# An antibody Fv against a LuxR-type helix-turn-helix domain

The binder covered a mostly helical surface of an HTH LuxR-type domain-containing protein from Bacteroidota. A short loop ran across this surface, with basic side chains on either side and a hydrophobic patch nearby.

Target sequence: MYTGRYWVHLNMHHIPFSAPSVIVFNQRELMILNMIAEGLTNKEIGEKVFSSKRTVDSIRISMLRKSKSRNTAALIACSFRLGILT

Starting Fv: VH: EVQLEESGPELVRPGTSVKISCKASGYTFTDHTIGWVKQRPGHGFEWIGDILIGDGIVTNNEKFRGKAILTADTSSSTAYMQLSSLTSEDSAVYFCARLHRFIDALDYWGQGTSVTVSS VL: DIVLTQAAFSNPVTLGASASISCRSSKSLVDDDGDTWLYWYLQKPGQSPQLLIYQVSNLHSGAPDRFSGSGSGTDFTLRISRVEAEDVGVYYCAQELNLPLTFGGGTKLEIK

The predicted pose of the binder on its target:
Amino acid sequence: MYTGRYWVHLNMHHIPFSAPSVIVFNQRELMILNMIAEGLTNKEIGEKVFSSKRTVDSIRISMLRKSKSRNTAALIACSFRLGILT
Amino acid sequence: EVQLEESGPELVRPGTSVKISCKASGYTFTDHTIGWVKQRPGHGFEWIGDILIGDGIVTNNEKFRGKAILTADTSSSTAYMQLSSLTSEDSAVYFCARLHRFIDALDYWGQGTSVTVSS
Amino acid sequence: DIVLTQAAFSNPVTLGASASISCRSSKSLVDDDGDTWLYWYLQKPGQSPQLLIYQVSNLHSGAPDRFSGSGSGTDFTLRISRVEAEDVGVYYCAQELNLPLTFGGGTKLEIK
Repeated sequence: MYTGRYWVHLNMHHIPFSAPSVIVFNQRELMILNMIAEGLTNKEIGEKVFSSKRTVDSIRISMLRKSKSRNTAALIACSFRLGILT
Repeated sequence: EVQLEESGPELVRPGTSVKISCKASGYTFTDHTIGWVKQRPGHGFEWIGDILIGDGIVTNNEKFRGKAILTADTSSSTAYMQLSSLTSEDSAVYFCARLHRFIDALDYWGQGTSVTVSS
Repeated sequence: DIVLTQAAFSNPVTLGASASISCRSSKSLVDDDGDTWLYWYLQKPGQSPQLLIYQVSNLHSGAPDRFSGSGSGTDFTLRISRVEAEDVGVYYCAQELNLPLTFGGGTKLEIK
């Protein structure tokens, strides 16, 4: 169930001595992620969220780091595979 | 009205650290970025880095990586910059400024913090 | 790093006259979307900088309307239509196209 603030997914990497890794995207990150998946540019996304394309790009880069994705295509693919996007 | 109030002047010895505060008021602190800028005679303005407050994202000028650590406390609407391993090259006036999330401009500046490193 | 070049001094101006301040960039400040990342700041004596113009020509709401900006690519101009005594200070251009963000060396406006 999406609680309206962020989407929580457990990373499936098994580590015998630690809790599972969790990929956590907040509401703004999820909104931007959906717009990226729809093919919007940073500029177009920025217009919709009242932020500059630079701010959007910073958030995109943060999401890449959180998901350990090499690029935006990998982030989107990972997000569909994990059920963050549908 | 938007205001950024920096901590007072610092006179410090080489090799020590200093932490400058920048308290924001008059706007929603988590909506914007706080940038840090160094001013010395003969070197003009140098951008140190900035922190996107709501997401905690730090962007550094590589020249200042390891020298300056940027943080924020959202409960007190205060941004911080810690300068470490101080040398005479660190003697300067340090400004915090709000980088507006939409126009990407340093639209409001603190009054500046003078740091003097002397033996 | 993008270098912004400004003359250190403007010609001294008479109160009420027009002044122009130039800024030249070492590379074009236009991005792939056609936006131009050139900004103007004023530092009055003993004060912190204040924003005048963002993205070449947009006047900041806190700036007097006698300030205007123009230019394209690598060459930019700040104009002051009716110089007042309070306009004395150092004018800096800045770029935000590429990291690190960089500033021009500043141009001092003097009243004769």

Residues are numbered sequentially along each chain; binder residues carry VH or VL, and the others belong to the target. Structures and effects on binding were all computed, never measured. Each round mutated the working design, which was replaced only by a predicted improvement.

## CDR-H2 and the target loop

Round 1 combined VH threonine 33 to glycine, VH isoleucine 57 to leucine and VL aspartate 35 to threonine. VH Thr33 had no steady contact, VH Ile57 lay against Ile59 and Ser62, and VL Asp35 formed a salt bridge with Lys53. With these mutations, predicted binding weakened sharply. No reliable placement emerged, perhaps because a charge pair and a hydrophobic fit were disturbed together.

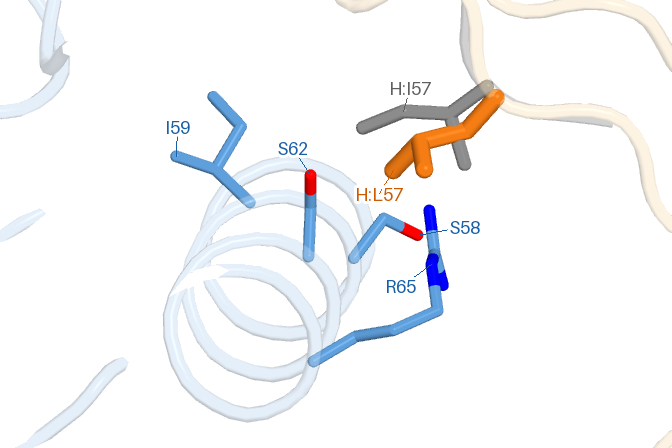
VH isoleucine 57 to leucine, overlaid on the earlier pose near Ile59 and Ser62, with the old side chain gray, the new orange and the target blue. In every panel, a dashed line is a polar contact in that particular model; only those that persist from model to model count as bonds in the text.

Round 2 changed VH glycine 54 to lysine, VH aspartate 55 to glutamate and VL leucine 97 to glutamine. The glycine had no regular partner, the aspartate paired with Arg28, and the leucine grazed Arg54. This variant was predicted to bind better and became the working design. VH Glu55 kept the salt bridge, hydrogen-bonded to Asn26 and reached Glu29 and Ile59, while VH Lys54 rested on Asn26 and Arg28. VL Gln97 made no steady contact, so the broader CDR-H2 coverage was the likelier cause.

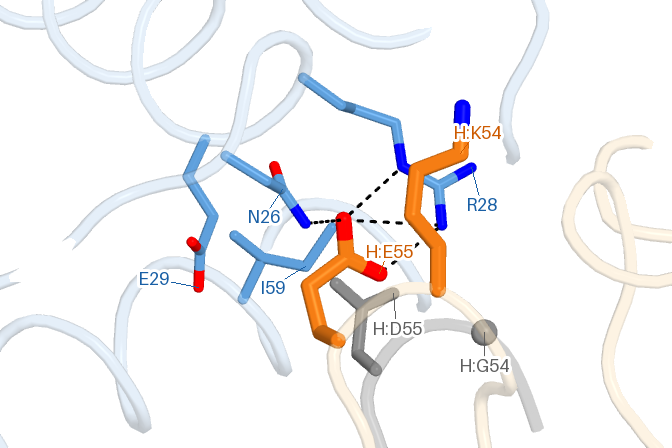
VH aspartate 55 to glutamate and glycine 54 to lysine, beside Asn26, Arg28, Glu29 and Ile59.

Round 3 tried VH arginine 101 to methionine and VH isoleucine 103 to aspartate. The arginine bonded to the backbones of Phe50 and Ser52 but sat near positively charged Arg28; the isoleucine had no steady contact. Afterward, the binder showed a predicted gain in affinity, and both mutations were kept. VH Met101 retained packing on Phe50 and the backbone bond to Ser52, while VH Asp103 found no partner. Reducing the positive charge around Arg28 may have helped.

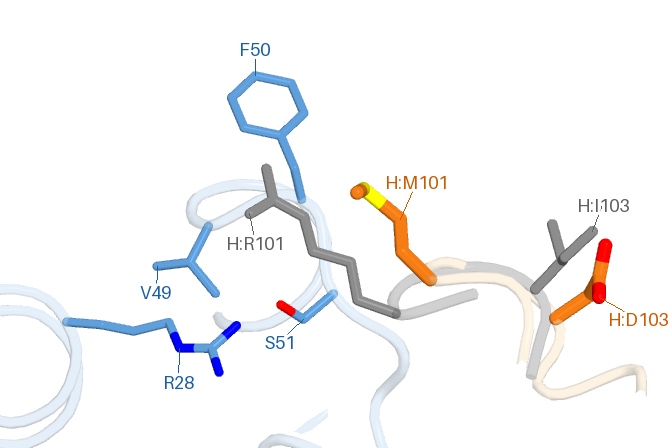
VH arginine 101 to methionine and isoleucine 103 to aspartate, near Arg28, Phe50 and Ser51.

## CDR-H3 and the lysines facing CDR-L1

Round 4 introduced VH isoleucine 57 to serine, VH phenylalanine 102 to leucine and VL aspartate 33 to threonine. The old residues touched Ile59 and Ser62, Phe50 and Ser51, and Lys43 and Lys53, respectively. The set was strongly unfavorable for predicted binding. The complex could not be modelled confidently, possibly because two nonpolar contacts shrank as a salt bridge to Lys53 was removed.

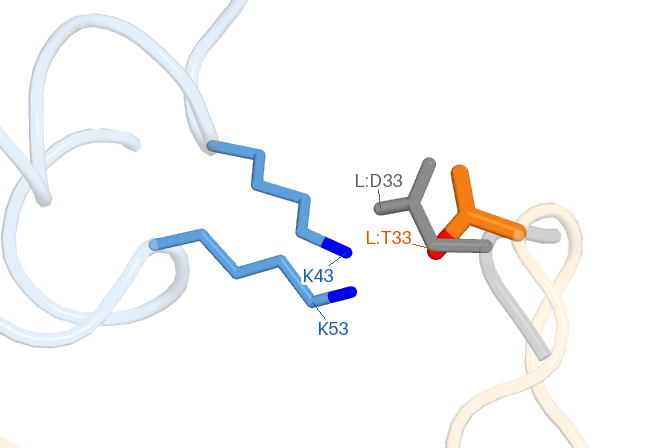
VL aspartate 33 to threonine, overlaid on the earlier pose beside Lys43 and Lys53.

Round 5 took VH phenylalanine 102 to valine, VH aspartate 104 to asparagine and VL aspartate 35 to serine. These had covered Phe50 and Ser51, hydrogen-bonded to Ser52 and paired with Lys53, respectively. The mutant was computed to be strongly affinity-reducing. Its position was uncertain; losing two negative charges against a basic surface was a plausible cause.

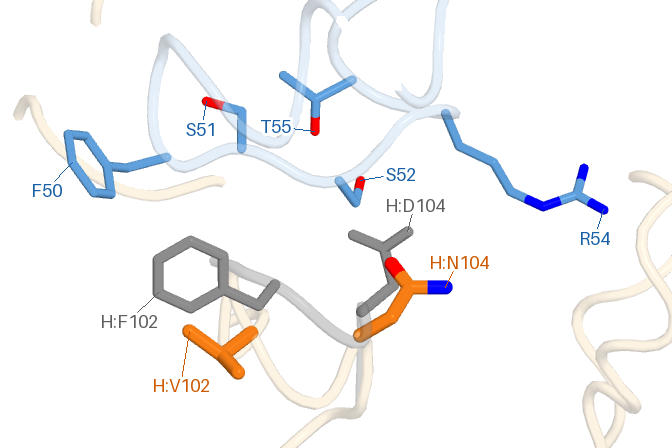
VH aspartate 104 to asparagine and phenylalanine 102 to valine, overlaid on the earlier pose near Phe50, Ser52 and Arg54.

Round 6 changed VH phenylalanine 102 to lysine, VL aspartate 35 to tyrosine and VL glutamate 96 to aspartate. The first lay on Phe50 and Ser51, the second paired with Lys53, and the third brushed Arg54. Once these were applied, modelled binding weakened greatly. VH Lys102 only grazed the target, VL Tyr35 leaned on Lys43, and VL Asp96 made a backbone hydrogen bond with Lys53. That probably could not replace the Phe50 packing and the lost salt bridges from VL Asp35 and VL Asp31.

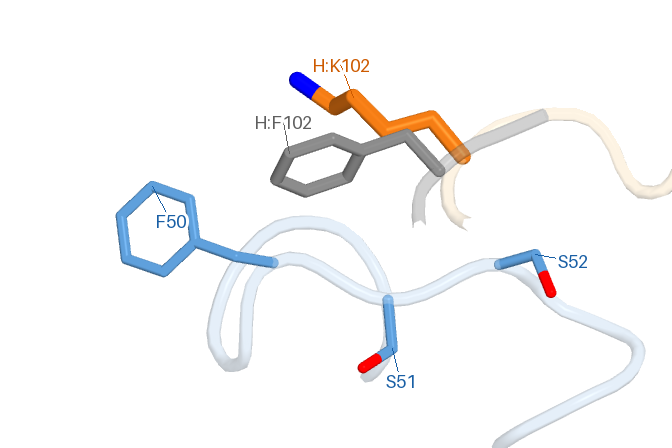
VH phenylalanine 102 to lysine, beside Phe50, Ser51 and Ser52.

Round 7 combined VH leucine 52 to tyrosine, VH aspartate 104 to glutamate and VL aspartate 31 to asparagine. The leucine sat against Thr55 and Ile59, and the aspartates engaged Ser52 and Lys53, respectively. The variant was predicted to bind far worse. Without a dependable pose, crowding by the larger side chains and loss of a salt bridge remained guesses.

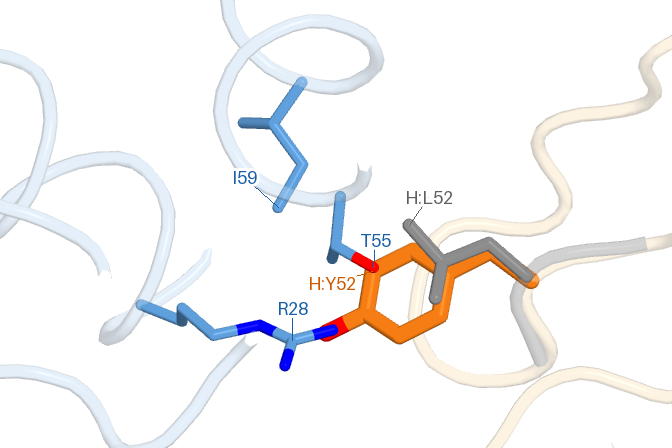
VH leucine 52 to tyrosine, overlaid on the earlier pose near Arg28, Thr55 and Ile59.

Round 8 tried VH histidine 100 to glutamate, VH phenylalanine 102 to methionine and VL glutamate 96 to glutamine. The histidine had no steady partner, the phenylalanine covered Phe50 and Ser51, and the glutamate skimmed Arg54. The binder then showed higher predicted affinity, and all three were carried forward. VH Met102 preserved the loop packing, VH Glu100 made no regular contact, and VL Gln96 hydrogen-bonded to Arg54. That bond may have helped, as may new packing of VH Ile57 on Ser58.

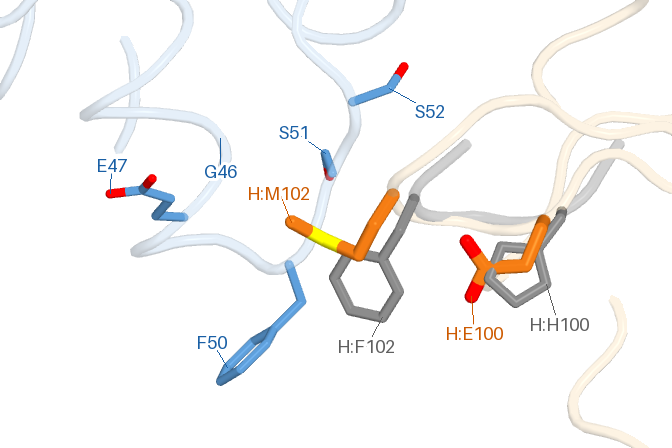
VH phenylalanine 102 to methionine and histidine 100 to glutamate, near Glu47, Phe50 and Ser51.

## Around Arg28, Arg54 and Ile59

Round 9 changed VH glutamate 55 to tyrosine, VL aspartate 35 to histidine and VL tryptophan 37 to glutamate. The glutamate bonded to Asn26 and Arg28, the aspartate bridged Lys43 and Lys53, and the tryptophan lay against Lys53. The combination was highly unfavorable for computed binding. VH Tyr55 and VL His35 kept only packing contacts, and VL Glu37 had no steady partner. The missing salt bridges probably mattered.

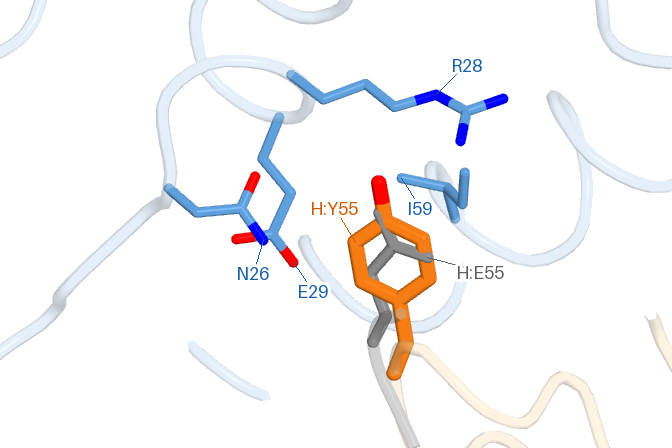
VH glutamate 55 to tyrosine, beside Asn26, Arg28, Glu29 and Ile59.

Round 10 paired VH threonine 33 to arginine with VH aspartate 50 to asparagine. The threonine just reached Thr55, and the aspartate formed a salt bridge with Arg54. The mutant was predicted to be roughly affinity-neutral and was not kept. The bridge disappeared, but VH Arg33 hydrogen-bonded to Thr55 and VL gained contacts with Arg54, perhaps compensating.

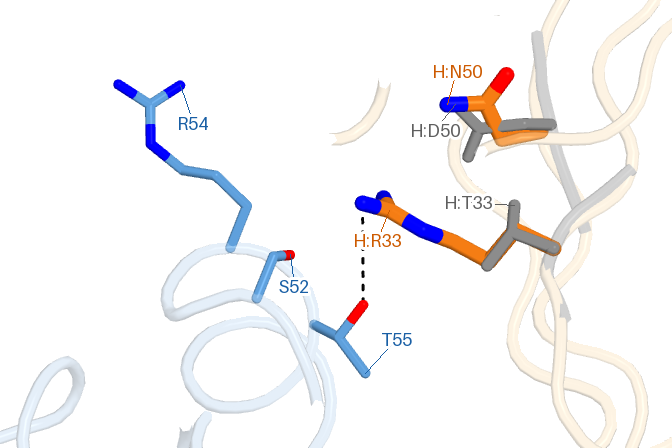
VH threonine 33 to arginine and aspartate 50 to asparagine, near Ser52, Arg54 and Thr55.

Round 11 took VH lysine 54 to valine, VH isoleucine 57 to leucine, VH methionine 102 to phenylalanine and VL aspartate 35 to glycine. In order, these had neighbored Arg28, packed on Ser58, Ile59 and Ser62, covered Phe50 and Ser51, and bridged both lysines. With them applied, predicted binding fell steeply. VH Leu57 lost Ser58 and VH Phe102 held only Phe50. Likelier culprits were the salt bridges lost at VL Gly35 and, indirectly, at VH Glu55.

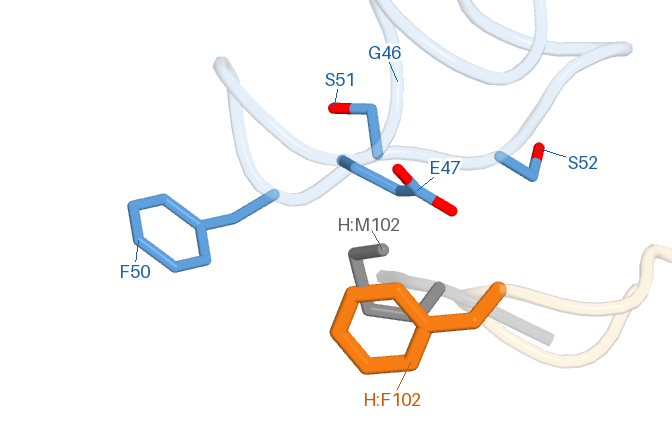
VH methionine 102 to phenylalanine, near Glu47, Phe50 and Ser51.

Round 12 combined VH isoleucine 57 to histidine, VH methionine 102 to threonine and VL aspartate 33 to tryptophan. The old residues touched the Ile59 patch, the Phe50 loop and both lysines, respectively. This variant was expected to bind much worse. It had no trustworthy pose, perhaps because two packing residues became more polar while an acid was removed.

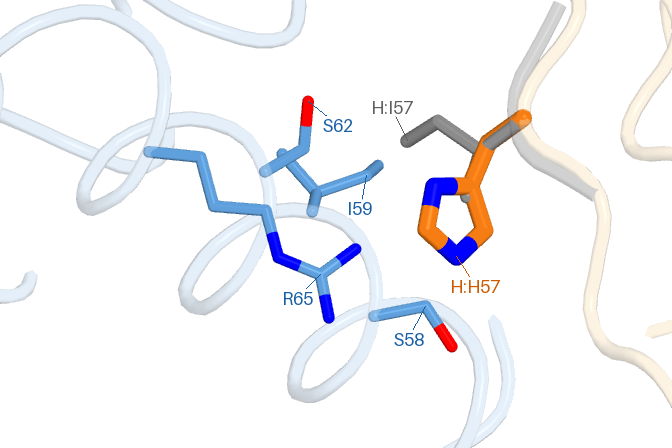
VH isoleucine 57 to histidine, overlaid on the earlier pose beside Ser58, Ile59 and Ser62.

Round 13 tried VH lysine 54 to glutamate, VH methionine 101 to arginine, VH methionine 102 to phenylalanine and VL proline 100 to isoleucine. The lysine sat near Arg28, the methionines held Ser52 and the Phe50–Ser51 pair, and the proline had no steady contact. The binder gained predicted affinity and became the working design. VH Glu54 only brushed Arg28 but removed a like-charge pairing, which may have made the returning arginine easier to accommodate. VH Arg101 regained its bond to the Phe50 backbone, VH Phe102 packed on Phe50, and VL Ile100 found no partner. VL Asp35 now bridged only Lys43.

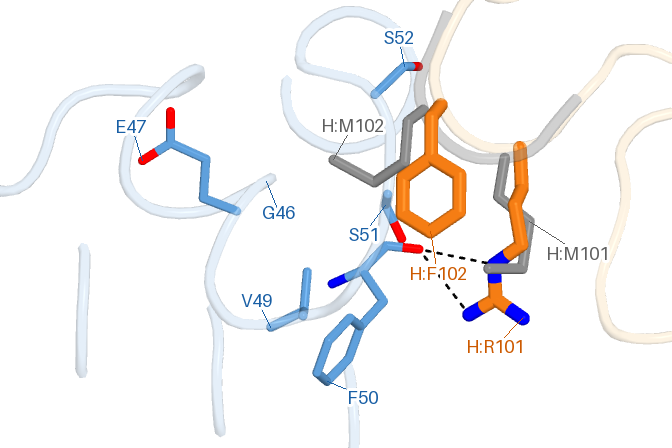
VH methionine 101 to arginine and methionine 102 to phenylalanine, beside Phe50, Ser51 and Ser52.

## The Arg54–Ser62 helix and its flanks

Round 14 changed VH threonine 59 to valine, VL aspartate 32 to isoleucine and VL aspartate 35 to phenylalanine. The threonine grazed Arg54 and Ser58, and the aspartates paired with Lys53 and Lys43, respectively. These were very unfavorable for predicted binding. The Fv shifted, with VH Val59 skimming Tyr6 and Ser58 and VL Phe35 resting on Lys43. Both salt bridges were gone, probably loosening the VL side.

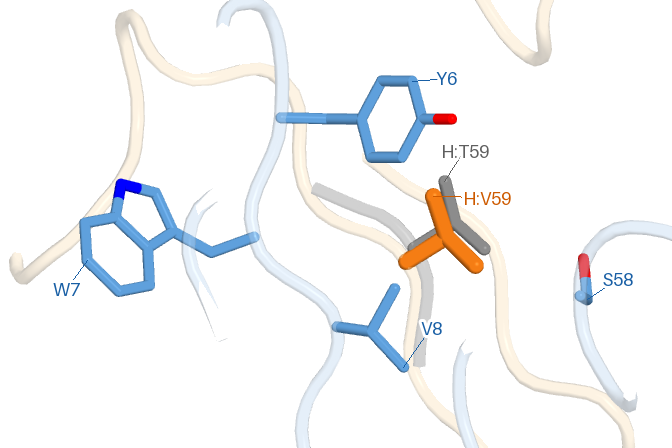
VH threonine 59 to valine near Tyr6 and Ser58, with the old binder overlaid on the new pose.

Round 15 introduced VH glutamate 54 to isoleucine, VH glutamate 55 to glutamine, VL aspartate 35 to arginine and VL leucine 99 to methionine. The first brushed Arg28, the next two paired with Arg28 and Lys43, and the leucine touched Arg54 and Ser58. The prediction classed the mutant as strongly affinity-reducing. VL Met99 extended to Asp57 and Ile61, but both salt bridges vanished and VL Arg35 faced Lys43. Poorer charge matching apparently outweighed the extra packing.

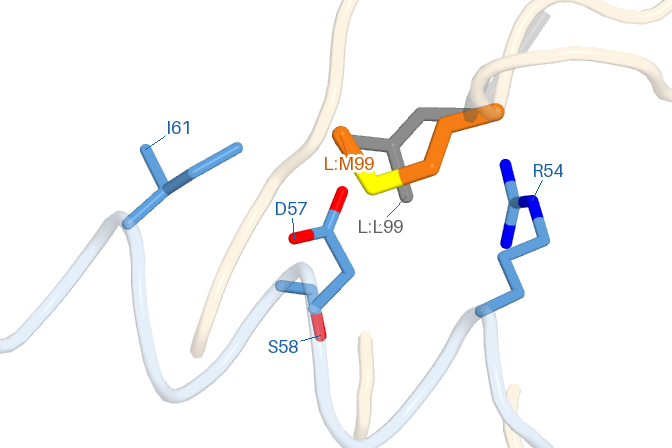
VL leucine 99 to methionine, beside Arg54, Asp57, Ser58 and Ile61.

Round 16 paired VH glutamate 54 to arginine with VH aspartate 104 to glutamate. The glutamate lightly touched Asn26 and Arg28; the aspartate bonded to Ser52 and packed on Arg54. Together, they weakened computed binding greatly. VH Glu104 actually added bonds to Thr55 and Arg54, while VH Arg54 pressed against Arg28. Repulsion may have contributed, although lysine had been tolerated there, so the contacts explained the drop only partly.

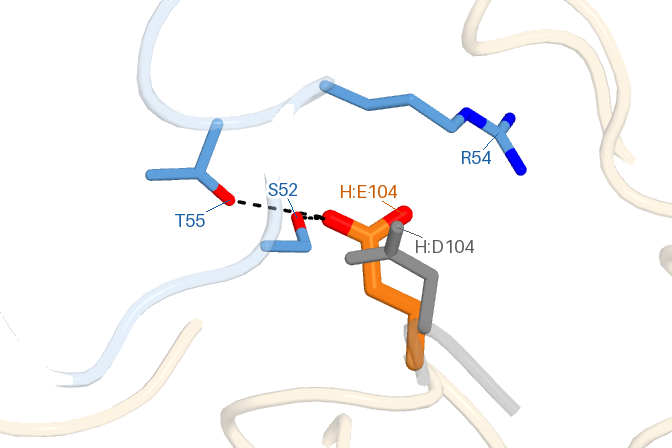
VH aspartate 104 to glutamate, beside Ser52, Arg54 and Thr55.

Round 17 took VH glutamate 54 to aspartate, VH threonine 59 to alanine and VH leucine 99 to tryptophan. All had touched the target lightly, the first near Arg28 and the others near Arg54. The variant was predicted to bind far worse. VH Trp99 packed on Arg54, and a few peripheral contacts came and went, none clearly explaining so large a loss.

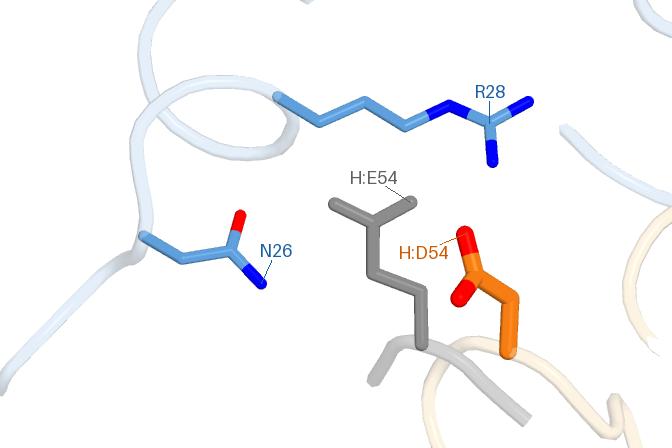
VH glutamate 54 to aspartate, near Asn26 and Arg28.

Round 18 combined VH aspartate 50 to arginine, VH isoleucine 57 to methionine and VH aspartate 104 to asparagine. Both aspartates contacted Arg54, and the isoleucine lay on the Ile59 patch. The binder then showed a large loss of predicted affinity. No convincing pose formed, possibly because the surroundings of the target's Arg54 had become much more positive.

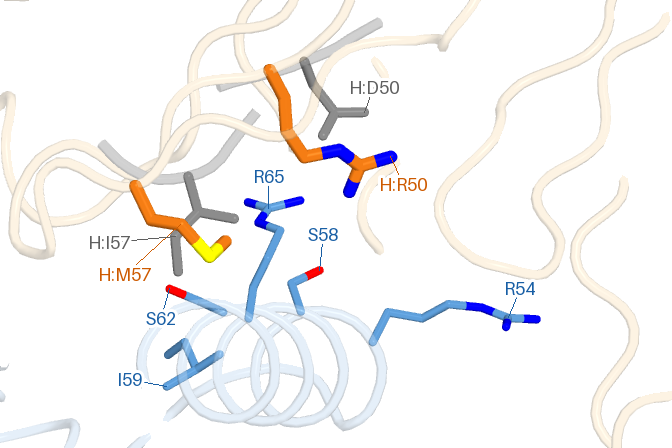
VH isoleucine 57 to methionine and aspartate 50 to arginine, overlaid on the earlier pose near Arg54, Ile59 and Ser62.

## The whole interface

The best design came from round 13, with a confidently modelled interface and far better predicted binding than the start. It differed from the start at VH Glu54, Glu55, Glu100 and Asp103 and at VL Gln96, Gln97 and Ile100.

Final Fv: VH: EVQLEESGPELVRPGTSVKISCKASGYTFTDHTIGWVKQRPGHGFEWIGDILIEEGIVTNNEKFRGKAILTADTSSSTAYMQLSSLTSEDSAVYFCARLERFDDALDYWGQGTSVTVSS VL: DIVLTQAAFSNPVTLGASASISCRSSKSLVDDDGDTWLYWYLQKPGQSPQLLIYQVSNLHSGAPDRFSGSGSGTDFTLRISRVEAEDVGVYYCAQQQNLILTFGGGTKLEIK

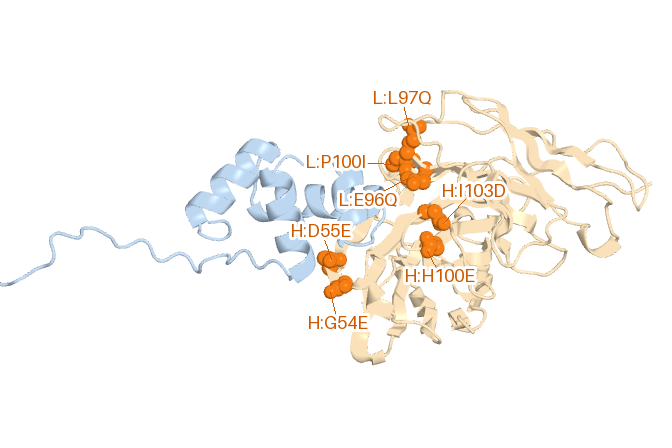
The final complex, with the target pale blue, the binder pale orange and side chains that differ from the start as orange spheres.

The predictions favored acids facing the target's basic residues: VL Asp31, Asp32, Asp33 and Asp35 at Lys53 and Lys43, VH Glu55 at Arg28, and VH Asp104 beside Ser52 and Arg54. VH Asp50 also paired with Arg54, though it was replaceable in one combination. Between these charges, they favored aliphatic VH Leu52 and Ile57 on Ile59, VL Leu99 against Arg54 and Ser58, phenylalanine or methionine at VH 102 on Phe50, and a backbone bond from VH 101 to Ser52.

They disfavored removing CDR-L1 acids, adding positive charge opposite Lys43, and putting small or charged residues at VH 102. Every variant that replaced VH Ile57, VH Asp104 or VL Asp35 was predicted to bind far worse, although mutations always came in groups, so no single position's role was isolated.